# Mutating a minibinder against an ArsR family regulator

The target is a DNA-binding transcriptional regulator of the ArsR family, from Thermomonosporaceae: MPDQATGGPREAAQLGCGAAVEPPSEKLREFLKGLASEQRQQMLELFAGGVELTVGTVAERLGIGQSNASQQLALLRRGGLLTSRKDGKQVRYRVDTLAVERSLTELQNYLRTCCPPSDTGDG

The starting design is a 93-residue helical minibinder: NPMEVLDEYINYLKLYFSGKISKETLKRLQKEINKKYKKELKELLEKYGDNLEESAEELAEEYKEEGGHSDEYAEVFKIAFKILGRSIKALSQ

In silico complex, binder last:
């Protein structure tokens, strides 16, 4: 699929609020899923300022088990919020700044094609 | 327009995550957004009643993949409302 097949922001803006638009990309959906937990949002804040942290350090700072921390960090990585690298036997995570910026831009573009939600969100 | 509020919040989040502004600066800018768009935020609350954060939490719980509902328009709005509600909550202390 071409990345600009959505008709562009120009066409969507002319259609106005509440117009049916293409569903969000799979990448944007995974980003939003990564952010959909208050715990993962708190975990993401640990990485502010571009620091790199291991699973053990994250677990310690949040007072959670390493298995739980590892699972949550993997969800943040799948969503493009964090990236990781191997450092010996340890895995170190950091914010994936470029991926986050792209996903936030994609979210902005998606929201600009929709007005405030006036239809049912209760489904 | 409530989308203008979300747009400005997201712009500041982009600066924060890119390291161009501090967390303290982000909080200050979010306070300024809330003051600037007080009317638009009030309209959002009136449209969704007094339960904006609760509605977002209920939708997020349904999103928990249990139903497999995939109308991802609702997903996008759930997350956008959580971001907005979080910004309001942080400012109200």
């Amino acid at each position: 699929m071409p990345d600009q097949a959505t008709g562009g922001p120009r066409e969507a803006a002319q259609l106005g609020c509440g117009a049916a638009v293409e569903p969000p990309s799979e990448k944007l959906r995974e980003f939003l899923k990564g952010l959909a937990s208050e715990q993962r949002q708190q975990m993401l804040e640990l990485f502010a300022g571009g620091v790199e942290l291991t699973v053990g350090t994250v677990a310690e700072r949040l007072g959670i088990g390493q298995s739980n921390a590892s699972q949550q960090l993997a969800l943040l990585r799948r969503g493009g919020l964090l990236t990781s690298r191997k450092d010996g036997k340890q895995v170190r995570y950091r914010v994936d700044t470029l991926a986050v910026e792209r996903s936030l831009t994609e979210l902005q573009n998606y929201l600009r094609t929709c007005c405030p939600p006036s239809d049912t969100g209760d489904g | 327009n409530p989308m203008e509020v979300l747009d400005e919040y997201i712009n500041y989040l982009k600066l924060y995550f890119s390291g161009k502004i501090s967390k303290e600066t982000l909080k200050r800018l979010q306070k300024e957004i809330n003051k600037k768009y007080k009317k638009e935020l009030k309209e959002l609350l009136e449209k969704y009643g007094d339960n904006l954060e609760e509605s977002a939490e209920e939708l997020a719980e349904e999103y928990k993949e249990e139903g497999g509902h995939s109308d991802e328009y609702a997903e996008v709005f759930k997350i956008a409302f959580k971001i907005l509600g979080r910004s309001i909550k942080a400012l109200s202390q």

The binder's first helix lies along target L104, Q108, L111 and R112, while its fourth reaches target P24, L32 and Q41. Nothing here has been assayed: all structures and effects on binding are computed predictions. Each variant is compared with its parent, the best design up to that point, and all mutations are in the binder.

## M3F, E66K and I83L

M3, in helix 1, rests against target L111 and C115; E66 (helix 3) and I83 (helix 4) have no lasting partners. Where does this variant stand against the parent?

Ahead in predicted binding, so it becomes the parent. F3 keeps methionine's partners, while K66 and L83 remain unengaged. The binder repositions, bringing its L6 to target L111 and its Y73 to target V21. The aromatic ring may suit this greasy patch, but credit cannot be divided.

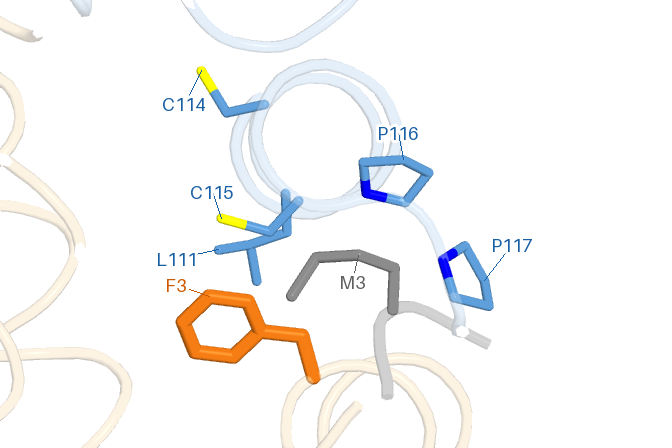
M3F near target L111, C114 and C115, with the old side chain gray, the new one orange and target residues blue. Throughout, dashed lines are the polar contacts of just the one model drawn; only those that persist from model to model count as bonds in the text.

## G67F and K82L

G67, in helix 3, grazes target C17 and G18; K82, in helix 4, holds nothing steadily. Does the binder become less sticky?

No, it is predicted to be stickier, and both mutations carry forward. Neither new side chain gains a firm contact. Elsewhere, binder L83 meets target L35 and binder R86 hydrogen-bonds to the target A36 backbone, although binder K23 loses its salt bridge to target E45. Any benefit may be indirect.

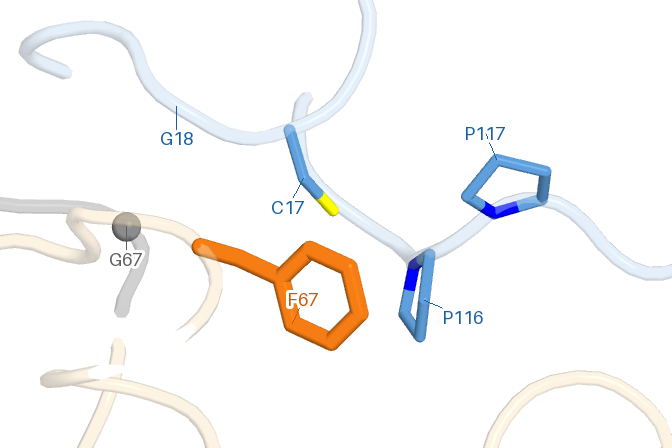
G67F beside target C17, G18, P116 and P117.

## F67E and G68K

F67 skims target C17 and G18, and the loop residue G68 skims target G18 and A19. What is the consequence for binding?

Predicted binding is reduced. Neither charged residue finds a partner, the binder moves, and its V76 leaves target Y110. Charges may be poorly suited to this uncharged stretch of target loop.

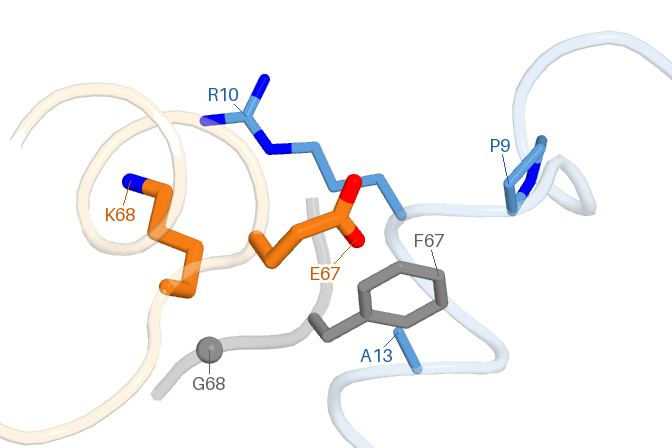
F67E and G68K with target P9, R10 and A13, the old binder overlaid on the new pose.

## K14N, G68Q and S87N

K14, in helix 1, lies against target L104 and hydrogen-bonds to T105 and Q108. G68 is marginal, and S87 (helix 4) has no regular partner. How does this variant compare with the parent?

It falls behind in the model. N14 touches target E101 and keeps L104 and T105 but loses the Q108 bond; Q68 and N87 add nothing firm. Asparagine may be too short to bridge both polar partners.

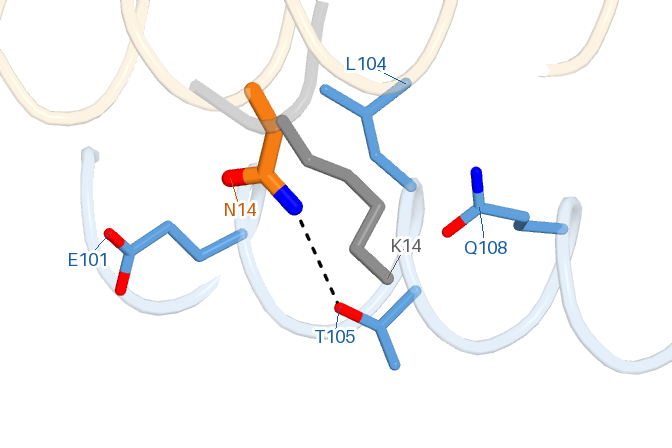
K14N among target E101, L104, T105 and Q108.

## H69M, V76L and R86D

The loop residue H69 touches target C17 and C114. In helix 4, V76 sits against target P24, L32 and Y110, while R86 contacts target E38, Q41 and the A36 backbone. Is the binder less sticky?

Yes, according to the prediction. M69 keeps its partners and L76 adds target L28 and L107, but D86 loses the backbone bond and nearly all contact. A short acid near target E38 is a plausible liability.

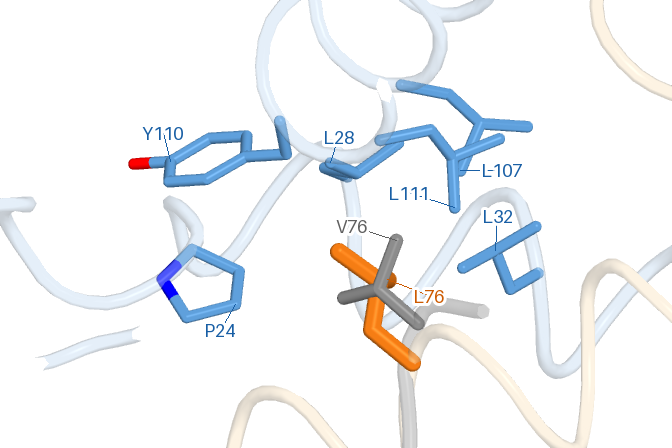
V76L among target P24, L28, L32, L107, Y110 and L111.

## H69F and E72R

H69 lies against target C17 and C114, and E72, in helix 4, against target P23 and P24. What happens to binding?

Computed binding drops sharply. F69 loses both cysteines and only brushes target G18. R72 hydrogen-bonds to the target P24 backbone but brings positive charge close to target R29. Repulsion and lost loop packing could both contribute.

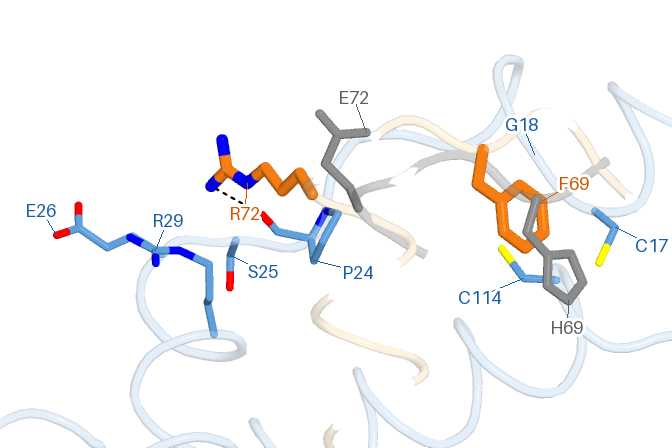
E72R and H69F with target C17, G18, P24, R29 and C114.

## F67L, V76A and K89D

F67 lightly touches target C17 and G18, V76 meets target P24, L32 and Y110, and K89 (helix 4) is unengaged. Where does this variant land relative to the parent?

Far behind, the model predicts. The binder resettles, with L67 reaching target C114 and D89 still free. A76 retains only target L32, suggesting that alanine underfills this hydrophobic hollow.

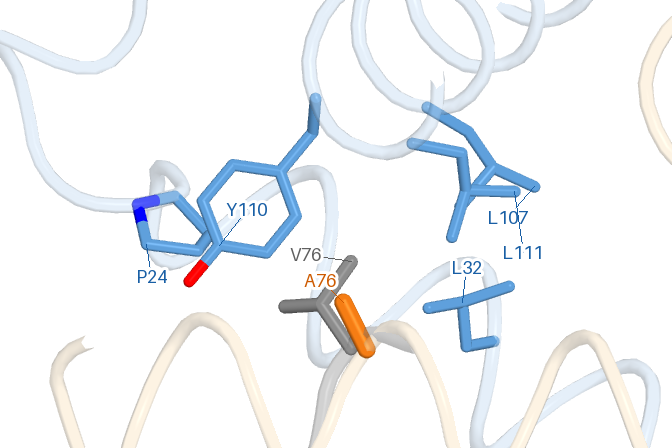
V76A facing target P24, L32, L107, Y110 and L111.

## D7H, Y73L and L83N

D7, in helix 1, hydrogen-bonds to target Q108 and forms a salt bridge with R112. In helix 4, Y73 contacts target Y110, L111 and C114, bonding to the L111 backbone, and L83 touches target L35. Does stickiness fall?

Yes, predicted stickiness falls greatly. In an altered pose, H7 touches target Q108 and L111 without its predecessor's polar bonds, while L73 and N83 make only glancing contacts. Losing both an acid and a hydroxyl-bearing ring probably removes important anchors.

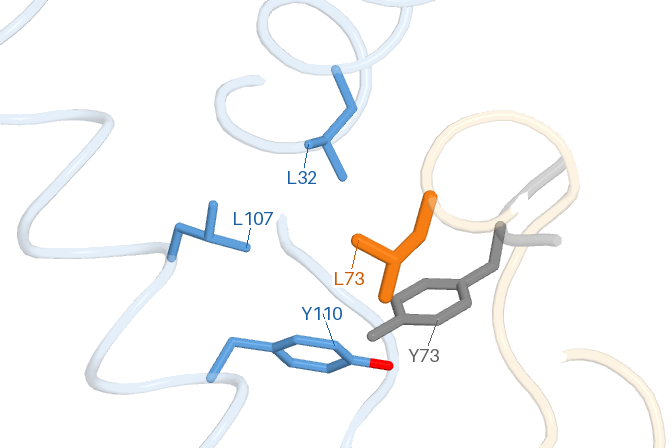
Y73L with target L32, L107 and Y110, the old binder overlaid on the new pose.

## Y63N and K89Y

Neither Y63, in helix 3, nor K89 has a consistent target partner. What is the effect on binding?

Predicted binding is essentially unaltered, and the parent stays. Both replacements remain unengaged, although binder H69 loses target C17. These positions appear tolerant because they lie outside the interface.

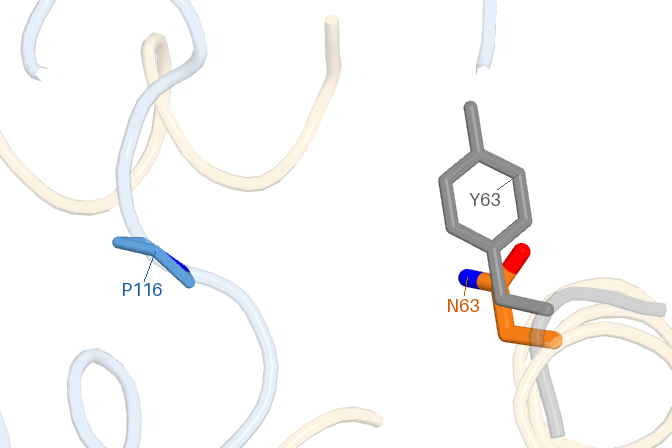
Y63N with target P116.

## E72L and L83F

E72 rests against target P23 and P24, and L83 against target L35. How does this variant stand beside the parent?

It trails by a wide margin in predicted binding. L72 touches target P24 and R29, and F83 keeps L35; binder Y73 loses target C114. Leucine cannot offer the charge complementarity that glutamate might provide near target R29, though the bulkier F83 could also be responsible.

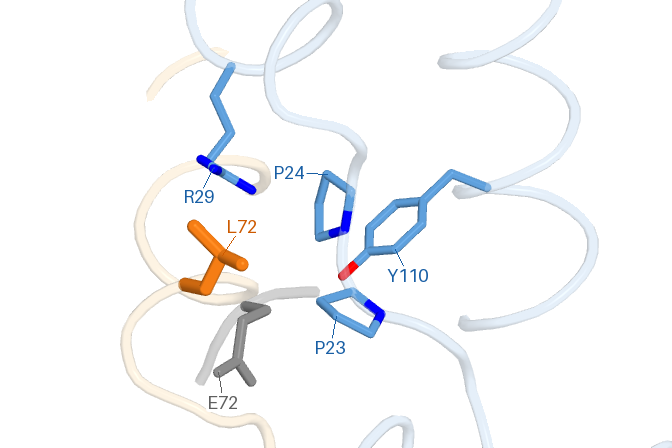
E72L near target P23, P24, R29 and Y110.

## N11Y and V76I

N11, in helix 1, hydrogen-bonds to target Q108, while V76 nestles among target P24, L32 and Y110. Does the binder lose stickiness?

Yes, the model expects it to lose a great deal. Y11 gives up the hydrogen bond, and I76 exchanges target Y110 for L28. Tyrosine may be too large to take asparagine's place, and even an extra methyl group at 76 may disturb the fit.

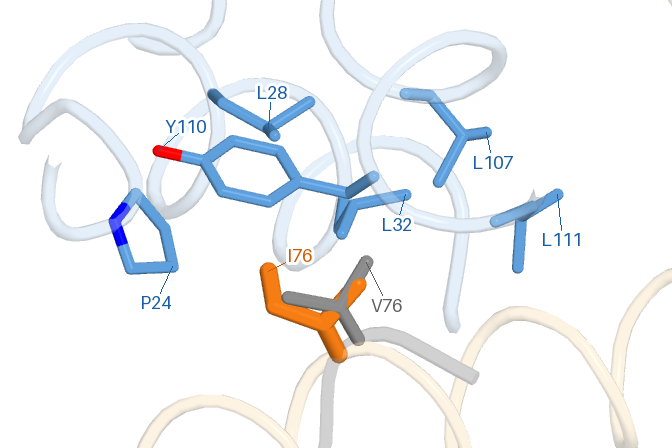
V76I among target P24, L28, L32, L107, Y110 and L111.

## N1H, I10Q and R86H

The terminal N1 brushes target P116 to S118. I10, in helix 1, lies against target L104, L107 and Q108, and R86 engages target A36, E38 and Q41. What follows for binding?

Predicted binding is greatly reduced. The complex cannot be modelled reliably, so new contacts are unknown. Placing polar glutamine against leucines is one possible cause; losing arginine's reach is another.

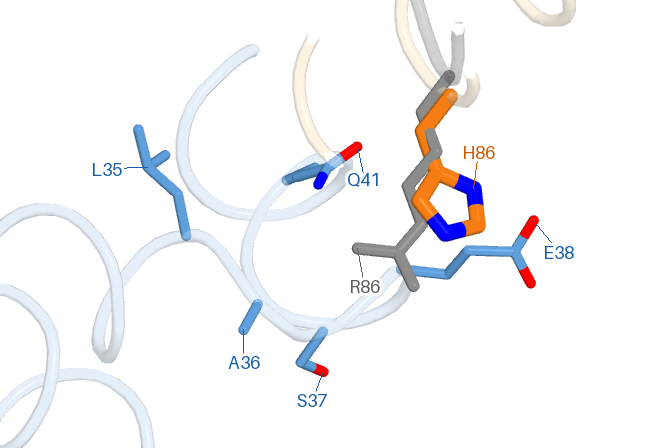
R86H beside target L35, A36, S37, E38 and Q41.

## Y16F and I79V

Y16, in helix 1, just reaches target A48 and G49; I79, in helix 4, contacts target L32. Where does this variant sit relative to the parent?

Ahead in the prediction, making it the new parent. F16 settles against target E45 and A48, V79 adds target L35 and A36, and binder N1 bonds to the target C115 and P116 backbone. Trimming a hydroxyl and a methyl group may allow closer seating. Binder R86 loses its bond to target A36, which therefore seems dispensable.

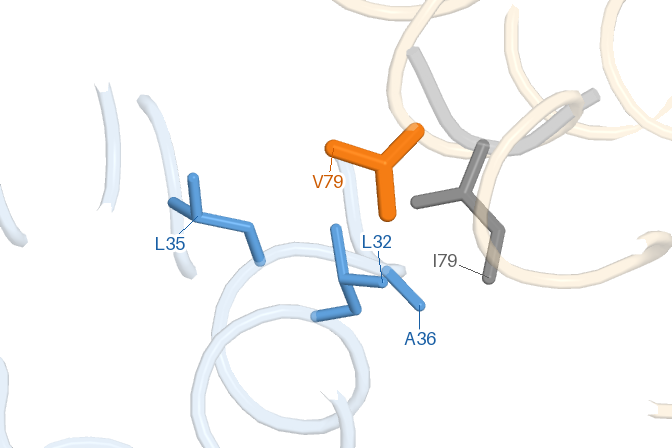
I79V against target L32, L35 and A36.

## L6I, H69L and A90I

L6, in helix 1, grazes target L111. H69 now touches target C17 and G18, hydrogen-bonding to the G18 backbone, and A90 (helix 4) is unengaged. Is this binder less sticky?

Yes, as modelled. I6 and I90 gain nothing, while L69 only skims target C114. Leucine's side chain cannot hydrogen-bond as histidine's can, which may loosen the hold on the target loop.

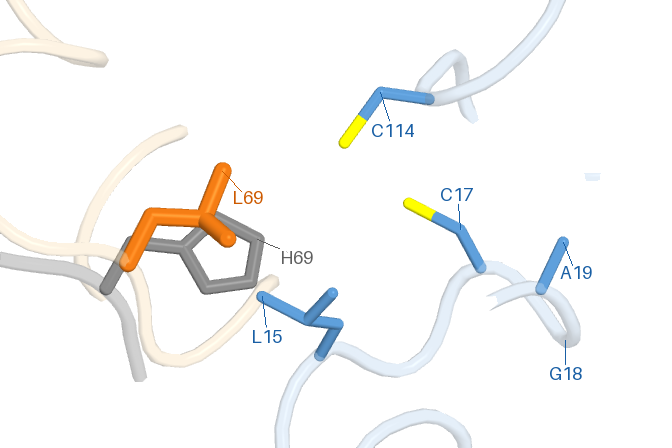
H69L near target C17, G18, A19 and C114.

## E72D and F77L

E72 contacts target P23 and P24; F77, also in helix 4, covers target L111, C114 and C115. How is binding affected?

It is predicted to weaken. D72 keeps both prolines, but L77 retains only a faint contact with target L111, and binder F3 loses that residue too. The missing ring is the likelier cause, though aspartate's shorter reach may matter.

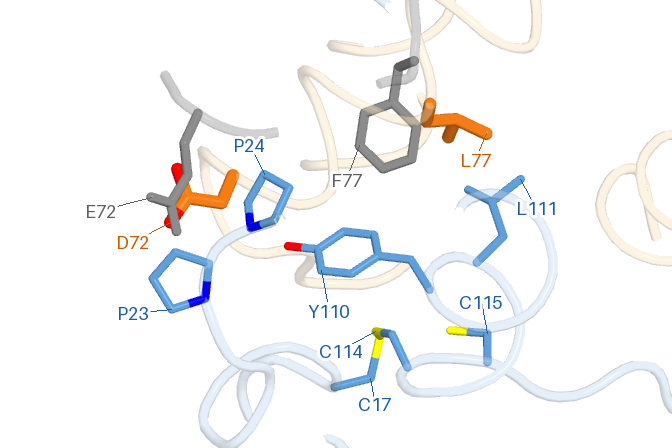
E72D and F77L with target P23, P24, L111, C114 and C115.

## E53D, Y73I and V76A

E53, in helix 3, hydrogen-bonds to the target E38 backbone. Y73 touches target G18 and Y110 and bonds to the V21 backbone, while V76 meets target L32 and Y110. Where does this variant stand against the parent?

Far behind in computed binding. D53 loses its bond and sits near the like charge of target E38, I73 disengages, and A76 keeps only target L32. Repulsion and lost packing probably compound each other.

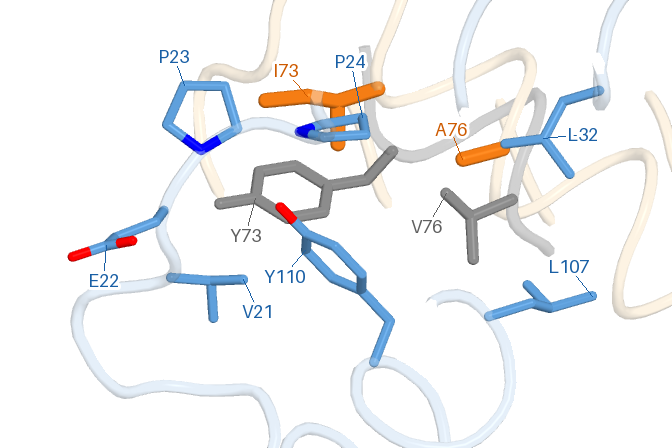
Y73I and V76A with target V21, P24, L32 and Y110.

## What this target wants from a binder

The best design carries M3F, Y16F, E66K, G67F, I79V, K82L and I83L. It is predicted to bind far better than the start, with a confidently modelled interface: NPFEVLDEYINYLKLFFSGKISKETLKRLQKEINKKYKKELKELLEKYGDNLEESAEELAEEYKEKFGHSDEYAEVFKVAFLLLGRSIKALSQ

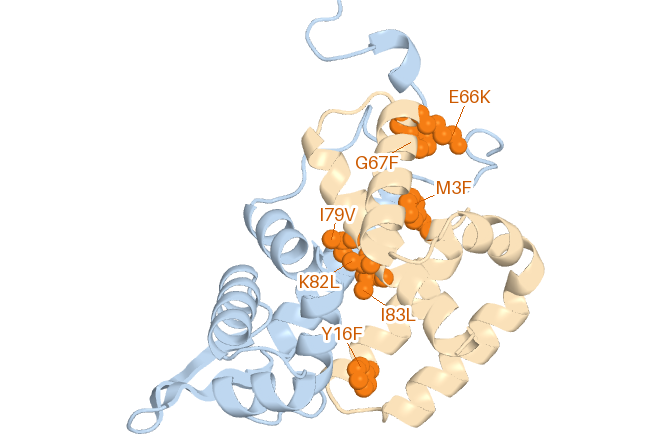
The whole final complex, with the target pale blue, the binder pale orange and side chains that differ from the start as orange spheres.

Mutations always came in groups, so individual preferences are inferences. On helix 1, the predictions favor D7, N11 and K14 as polar partners for target T105, Q108 and R112, with hydrophobic I10 against target L104. They also favor aromatic rings: F3 and F77 over target L111 and C115, and F16 and F17 near target L44 to A48.

On helix 4, they favor compact valines at 76 and 79 against target L32, glutamate at 72 beside target P23 and P24, and arginine at 86, which in the final design hydrogen-bonds to target Q41 and forms a salt bridge with E45. Binder H69 and Y73 combine ring packing with backbone hydrogen bonds to the target's G18 to V21 loop.

The predictions argue against positive charge near target R29, short acids near target E38, aliphatic replacements for the rings at binder 69, 73 and 77, and resizing binder V76 in either direction.